The target is the putative lipoprotein LprB from Mycobacterium bovis: CSDSGDNKPGATIPSTPANAEGRHGPFFPQCGGVSDQTVTELTRVTGLVNTAKNSVGCQWLAGGGILGPHFSFSWYRGSPIGRERKTEELSRASVEDINIDGHSGFIAIGNEPSLGDSLCEVGIQFSDDFIEWSVSFSQKPFPPPCDIAKELTRQSIANSK

The starting design is an 84-residue minibinder: SLEDDIKKRLKKFIRFLAQALAENADEDDSDDVKDFIKLLQKFADNPSDELMKEILELAKKFPKLEEKDLFRFILAILPRLVNQ

Modelled complex:
Amino acid sequence: CSDSGDNKPGATIPSTPANAEGRHGPFFPQCGGVSDQTVTELTRVTGLVNTAKNSVGCQWLAGGGILGPHFSFSWYRGSPIGRERKTEELSRASVEDINIDGHSGFIAIGNEPSLGDSLCEVGIQFSDDFIEWSVSFSQKPFPPPCDIAKELTRQSIANSK
Amino acid sequence: SLEDDIKKRLKKFIRFLAQALAENADEDDSDDVKDFIKLLQKFADNPSDELMKEILELAKKFPKLEEKDLFRFILAILPRLVNQ
Repeated sequence: CSDSGDNKPGATIPSTPANAEGRHGPFFPQCGGVSDQTVTELTRVTGLVNTAKNSVGCQWLAGGGILGPHFSFSWYRGSPIGRERKTEELSRASVEDINIDGHSGFIAIGNEPSLGDSLCEVGIQFSDDFIEWSVSFSQKPFPPPCDIAKELTRQSIANSK
Repeated sequence: SLEDDIKKRLKKFIRFLAQALAENADEDDSDDVKDFIKLLQKFADNPSDELMKEILELAKKFPKLEEKDLFRFILAILPRLVNQ
């Protein structure tokens, strides 16, 4: 080892009770409890494939892969929402405070000159955790992305335990 | 910007992939494989030069990893994700 024997590069986050290393919020079921059908209905994008479905989130893609429409739910346990918000402020057209069902967070809009405001991400804090819904379109026409992101977030909050 | 959006999508891709690997890990996986997956999870959550160097150094123990186009791509994009 290049330093003291019990030091590790980077933080280790073991599986521990929430109160041992931080305060965790509620449990979010897979995909925040949101079905593939709901994502399709809200986004109006047909042919979505759920390309990731696990305990940290879910991802939906269509034709065009990573460059096409992109929808995701992410659950960050023990990660500060402030760091995510700062990243959004450096890259998005706007980032604002939002409160959804009594929970504070941010709403971020991404703009592309040829599409306009085609991306919206909503992040909501729960103690030392946060969730994020990301809604991004690659071609017109598309429904208002922030209306979708807020509704998906409301559903995930309602589905949390 | 589009570039920033793609970087965030790639970080999410790495995060979801690493979690899928962790959930499908079995008794045949070495401690080094498990450490590699854990480092990818940490990097995707909070990219840093330190984590990138750890990932690249550990990857040298898996020469077959670079035979897979997916992982070769992941290792190649790590520097771009640190420089946000």

The site on LprB is a sheet bordered by loops at S55–V56 and G65–G68, and by a helix carrying E84 and E88. The binder lays helix 1 across it, with K8 and K12 facing target glutamates and R15, F16 and Q19 gathered around target V56. The structures are computed, and every effect on binding is a judgment from a model's assessment of the predicted interface, not a measurement. Each variant is built on and compared with the incumbent, the best design so far.

## Variant 1: A20F

Binder A20, on helix 1, only grazes target N54. With phenylalanine here the design ranks about the same, so the start remains the incumbent. The ring rests against target N7, while binder E23 loses its hydrogen bond to the target's S55 backbone, perhaps an even trade.

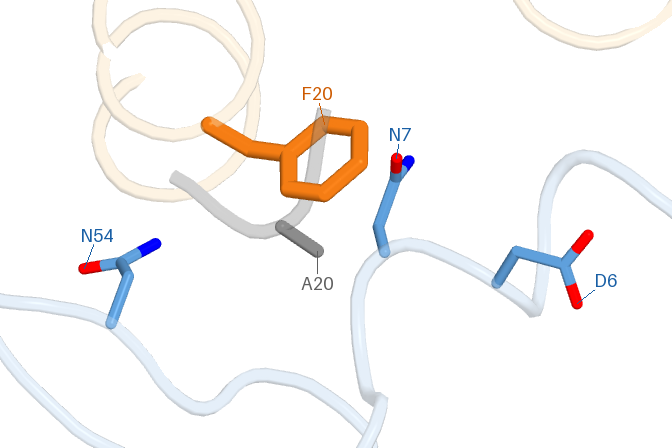
A20F near target D6, N7 and N54, with the old side chain gray, the new one orange and target residues blue. Throughout, dashed lines are the polar contacts of just the one model drawn; a bond that most other predictions lack is treated as absent in the text.

## Variant 2: R9F

Binder R9 hydrogen-bonds to target S136 and the backbone of I66 and G68, and lies against I66 and H70. The replacement leaves the ranking essentially unchanged. F9 packs against target Q59, L61, I66 and H70, suggesting that nonpolar contact can stand in for the hydrogen bonds.

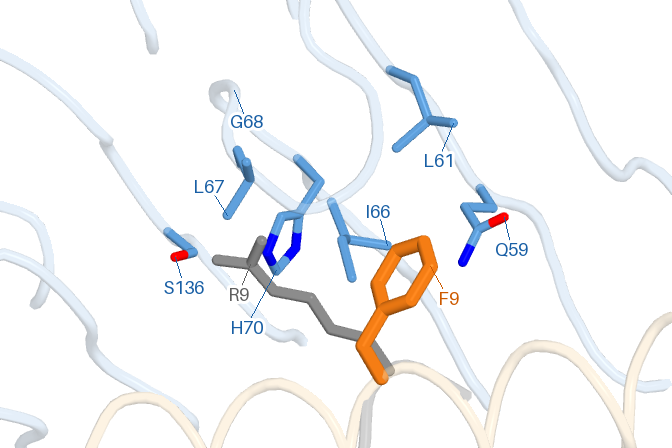
R9F among target Q59, L61, I66, G68, H70 and S136.

## Variant 3: L2S, D69Q, F73D

Binder L2, in the N-terminal loop, makes a backbone hydrogen bond to target E112. On helix 5, D69 has no steady partner and F73 brushes target T51, L61 and I66. Together the replacements are predicted to stabilize the complex, and this becomes the incumbent.

Q69 now rests on target T51, while S2 and D73 make only glancing contact. Binder K8 also picks up target T87 and R92. Shedding underused hydrophobic side chains may help, but no single replacement can be credited.

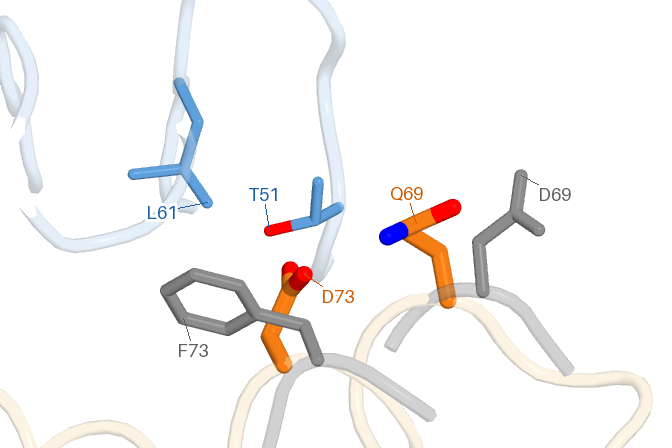
F73D and D69Q near target T51 and L61, with the old binder laid onto the new pose.

## Variant 4: K12R, Q19E

Binder K12 forms salt bridges with target E121 and E132 and hydrogen-bonds to S72 and S134. Binder Q19 lies on target N54 and V56 and hydrogen-bonds to S55. The variant ranks level with the incumbent. Arginine keeps the salt bridges and glutamate keeps the glutamine's contacts, which probably explains the tie.

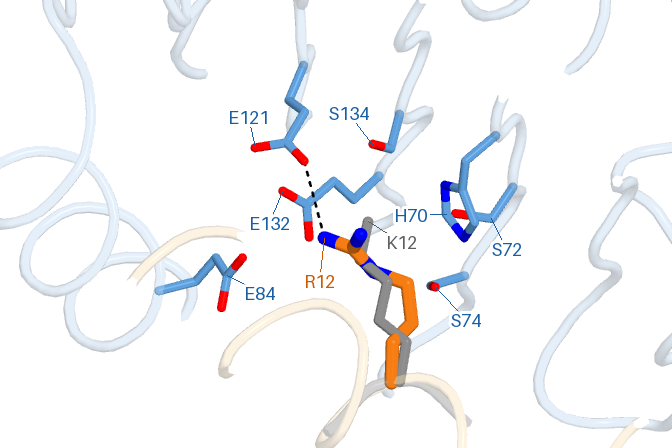
K12R with target S72, E121, E132 and S134.

## Variant 5: F13S, I77V, L78A

Binder F13 sits against target Q59, L61 and H70. On helix 5, I77 touches target I66, and L78 has no lasting contact. The ranking hardly moves, so none of these is kept. S13 hydrogen-bonds to target Q59 and touches I66, V77 shifts to target L67, and A78 stays out of the interface. A combined tie can conceal opposing effects.

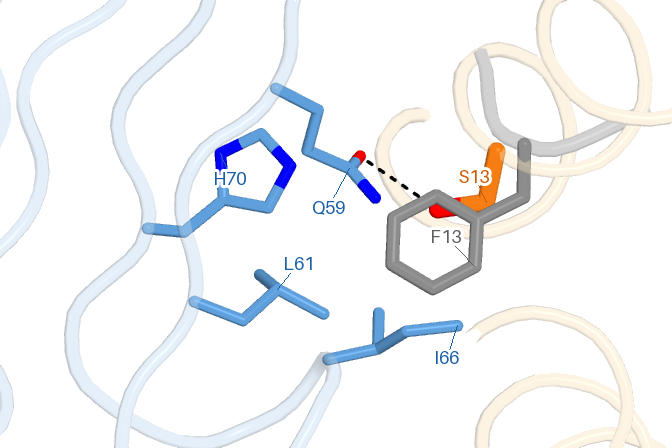
F13S beside target Q59, L61, I66 and H70.

## Variant 6: S1K, K12T

Binder S1 skims target E112, while K12 pairs with target E121 and E132. This variant ranks far worse. Threonine scarcely reaches the sheet, and K1 engages target S136, F137 and S138. Binder K8 leaves target T87 for the vacated glutamates, and binder D5 loses its salt bridge to target R92. That wider rearrangement may be the cost, though the two replacements cannot be separated.

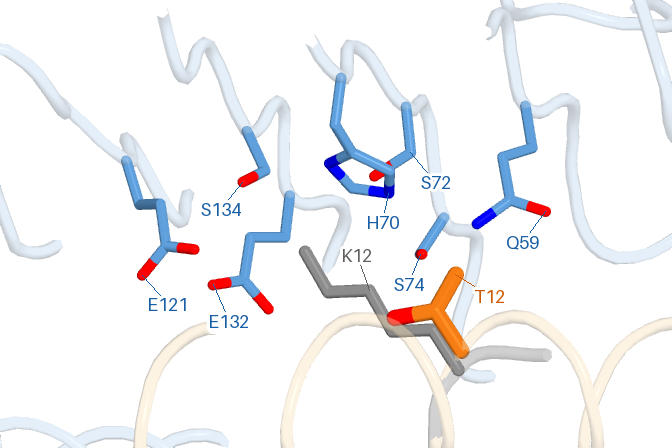
K12T with target Q59, S72, S74, E121 and E132.

## Variant 7: F13S

Here only binder F13 changes, giving up its ring against target Q59, L61 and H70. The variant ranks better and takes over as incumbent. Serine hydrogen-bonds to target Q59, so a small polar group seems to suit this partly polar patch. By implication, I77V, L78A or their combination masked the benefit in variant 5.

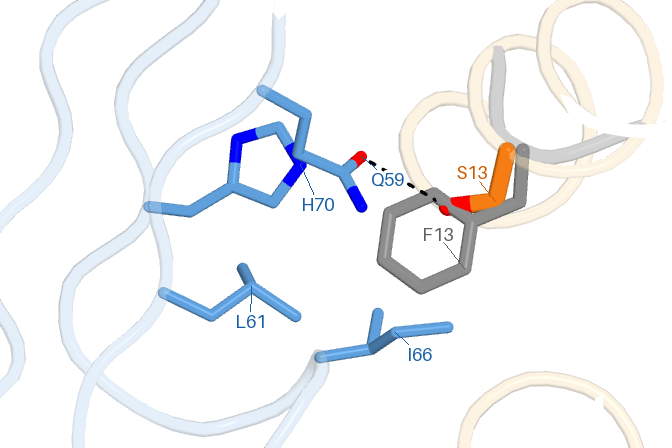
F13S with target Q59, L61, I66 and H70.

## Variant 8: K12N, R15V

Binder K12 still bridges to target E121 and E132. Binder R15 hydrogen-bonds to the backbone of target V56 and W75 and lies along V56 and Y76. Replacing both is predicted to destabilize the complex severely. N12 only brushes target Y76, and V15 meets target I13 and P14 instead. Losing both long, basic side chains plausibly loosens the middle of helix 1.

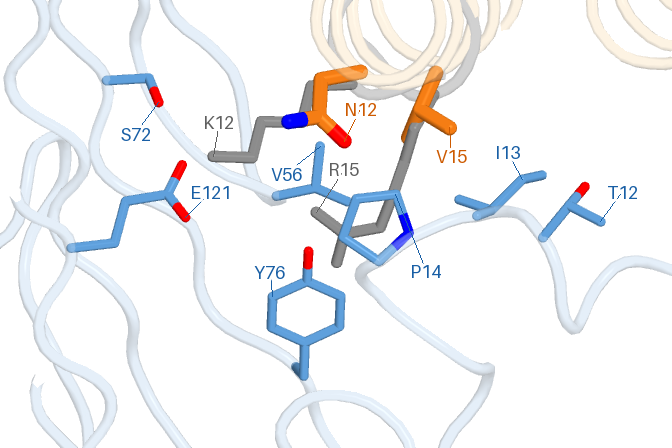
R15V and K12N with target I13, P14, V56, Y76 and E121.

## Variant 9: A20D, I77V

Binder A20 lies at the edge of contact with target N54, and I77 rests on target I66 and L67. The pair ranks better, and both are carried forward. D20 is still only marginally in touch with N54, V77 keeps just L67, and binder E23 now packs against target N54. These small shifts neither explain the gain nor show which replacement supplies it.

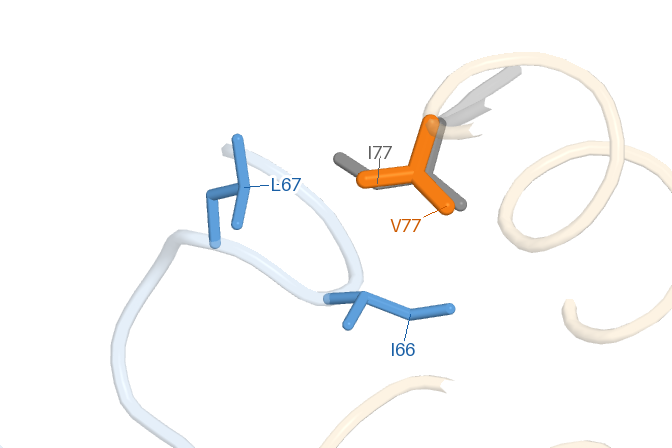
I77V beside target I66 and L67.

## Variant 10: K12G

Glycine removes the binder side chain that pairs with target E121 and E132. The result ranks about even with the incumbent. G12 has no steady contact, but binder K8, a helical turn away, takes over those glutamates. This may compensate, although the same switch does not rescue variant 6. In this background, at least, K12 is dispensable.

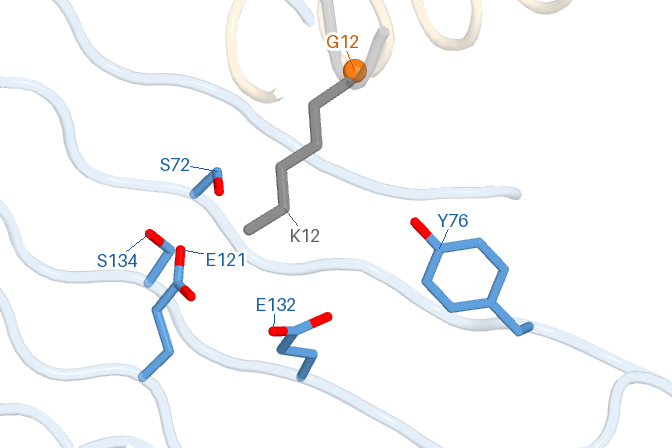
K12G with target S72, Y76, E121, E132 and S134.

## Variant 11: E23H

Binder E23 leans on target N54 and hydrogen-bonds to the side chain and backbone of S55. Histidine is predicted to leave stability much as it is. H23 finds no steady partner, so the glutamate's bonds, at the rim where water would compete, probably contribute little.

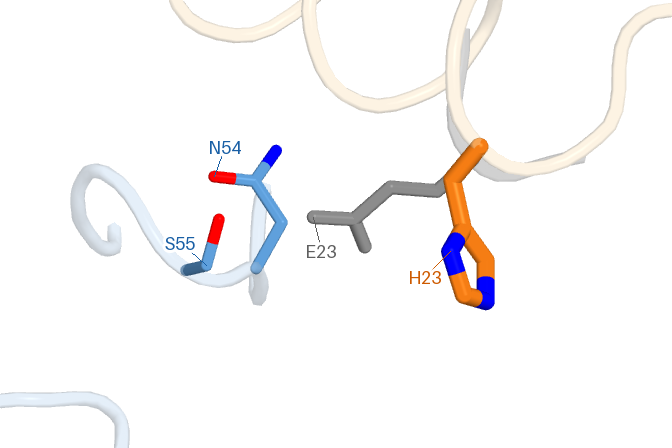
E23H near target N54 and S55.

## Variant 12: I6M

Binder I6 packs against target L67. Methionine ranks neither better nor worse. It reaches the same leucine, which appears to accept either a branched or a flexible hydrophobic partner.

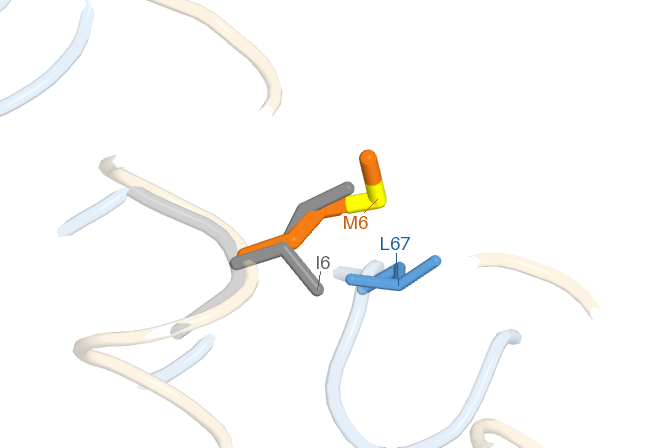
I6M beside target L67.

## Variant 13: R15V, I74M

Binder R15 holds the target backbone at V56 and W75 and lies on Y76, while binder I74 just reaches target I66. The variant ranks far below the incumbent. M74 settles on I66, but V15 retains only a faint contact with V56, and binder K8 loses its salt bridge to target E88. Valine's side chain cannot donate hydrogen bonds, a likely liability in this combination, though it is not isolated.

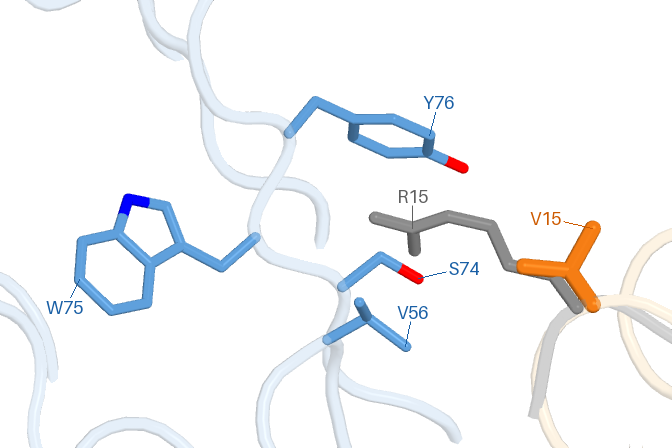
R15V with target V56, S74, W75 and Y76.

## Variant 14: S1G, K53E, I74V

Binder S1 makes a backbone hydrogen bond to target E112, K53 on helix 3 has no regular target contact, and I74 grazes target I66. No real change in rank follows. G1 and V74 touch those same partners lightly and E53 stays clear, as one would expect of peripheral positions.

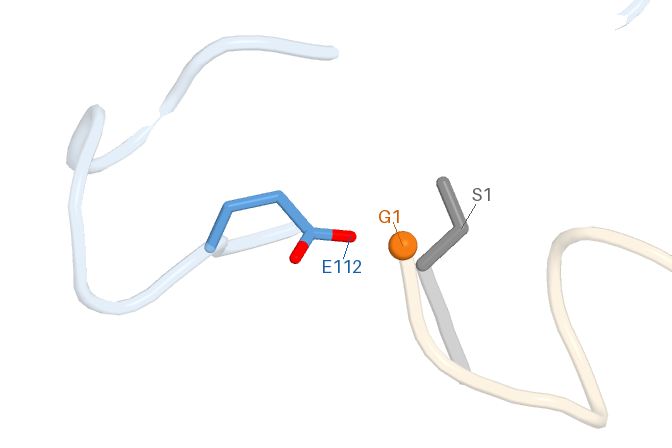
S1G near target E112.

## Variant 15: L70S

Binder L70, on helix 5, makes slight contact with target T51, A52 and Q59. Serine ties with the incumbent. It sits against T51, and the leucine's extra bulk apparently adds little to the interface.

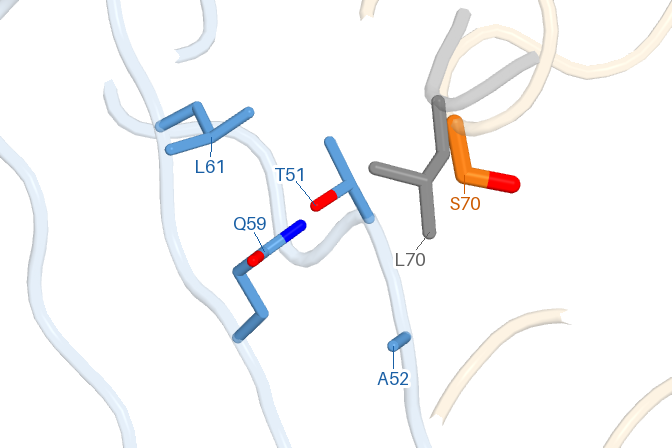
L70S with target T51, A52, Q59 and L61.

## Variant 16: R15V, Q19M, R80Y

Binder R15 spans target V56, W75 and Y76, Q19 contacts target N54 through V56, and R80 on helix 5 lies against target L67. The combination ranks about the same, and the incumbent stays.

V15 has no steady contact, M19 packs against target N54 and V56, and Y80 against L67. Given variants 8 and 13, the methionine or tyrosine may offset the missing arginine, but the contacts do not establish how.

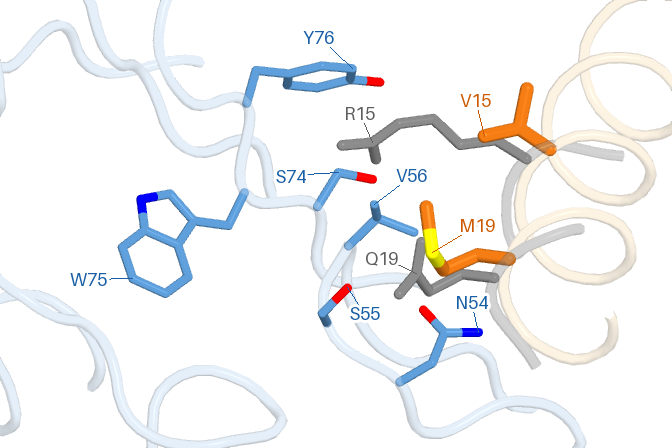
Q19M and R15V with target N54, S55, V56, W75 and Y76.

## Variant 17: K8N, D20N

Binder K8 forms salt bridges with target E84 and E88, hydrogen-bonds to T87 and lies against R92. Binder D20 skims target N54. These replacements are predicted to destabilize the complex. N8 hydrogen-bonds to target S91, and N20 to target N54 and the T51 backbone. The new neutral bonds probably fail to repay the lost charge pairing, though D20N may share responsibility.

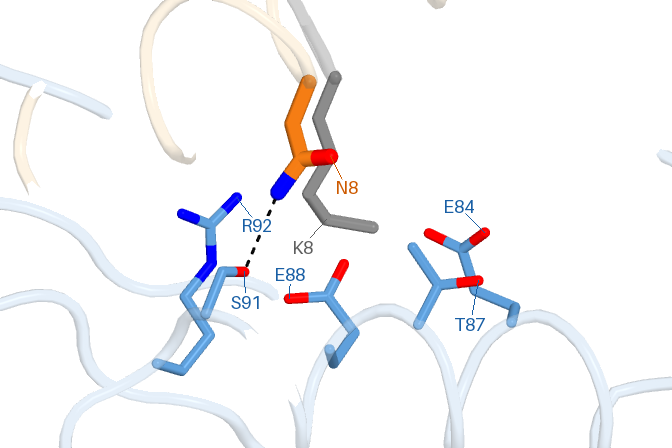
K8N with target E84, T87, E88, S91 and R92.

## Variant 18: Q69S

Binder Q69 rests on target T51. Shortening it to serine makes no appreciable difference to the ranking. S69 only brushes target V49 and T51, which suggests that the glutamine's packing is not the main source of the gain in variant 3.

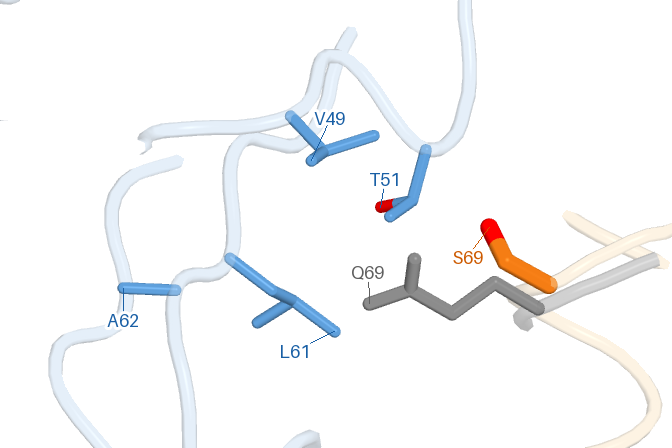
Q69S near target V49, T51, L61 and A62.

## Variant 19: R9L

Binder R9 lies on target I66 and hydrogen-bonds to S136 and the backbone of I66 and G68. Leucine ranks alongside the incumbent and is not adopted. It packs against target H70, so, as with phenylalanine, nonpolar contact seems an adequate substitute.

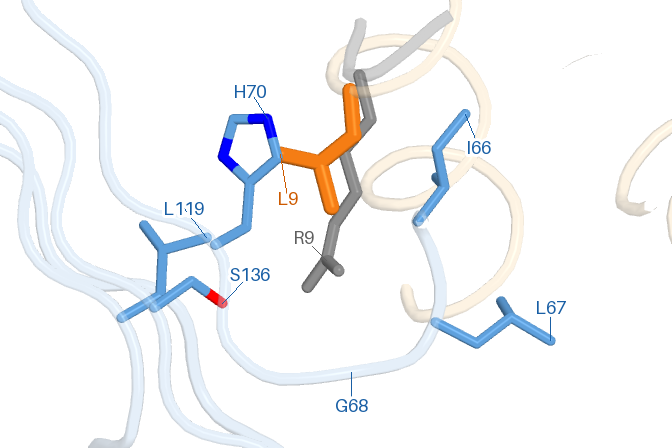
R9L with target I66, G68, H70, L119 and S136.

## The resulting design

The best design is variant 9, which carries L2S, F13S, A20D, D69Q, F73D and I77V and ranks far better than the start, with a confidently predicted interface.

Its sequence is: SSEDDIKKRLKKSIRFLAQDLAENADEDDSDDVKDFIKLLQKFADNPSDELMKEILELAKKFPKLEEKQLFRDILAVLPRLVNQ

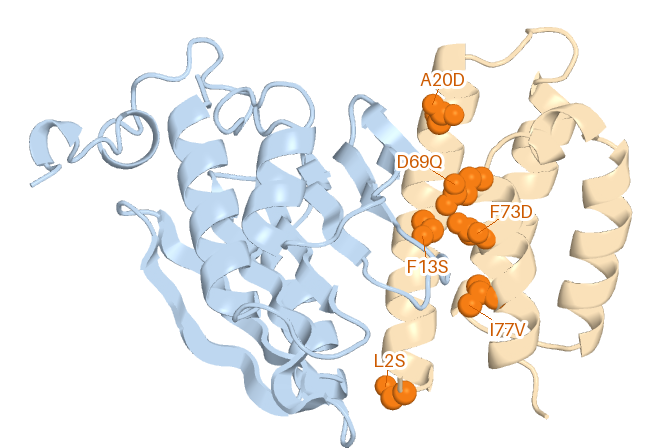
The final complex, with LprB pale blue, the binder pale orange and side chains that differ from the start as orange spheres.

## What LprB wants from a binder

The predictions favor an interface carried by helix 1, with long, basic side chains at binder positions 8 and 12 facing target E84, E88, E121 and E132, and arginine at 15 reaching the target backbone at V56 and W75. At position 13 they prefer serine to phenylalanine opposite target Q59, the only gain traced to a single replacement. Binder F16 packs broadly around target V56–Q59, but it is never varied, so its importance is inferred from the model alone.

Helix 5 adds contacts with target T51, I66 and L67. Polar residues at binder positions 2, 69 and 73 are favored as a group, as is aspartate at 20 together with valine at 77. Position 9 accepts arginine, leucine or phenylalanine, and positions 6, 23, 69 and 70 tolerate the single replacements tried.

The predictions mainly argue against shortening the binder's basic side chains, since every variant that ranks worse removes K8, K12 or R15 alongside another change. That risk depends on context: K12G alone is tolerated, as is R15V with Q19M and R80Y. Neither improves the ranking, so keeping all three basic residues is the best-supported choice.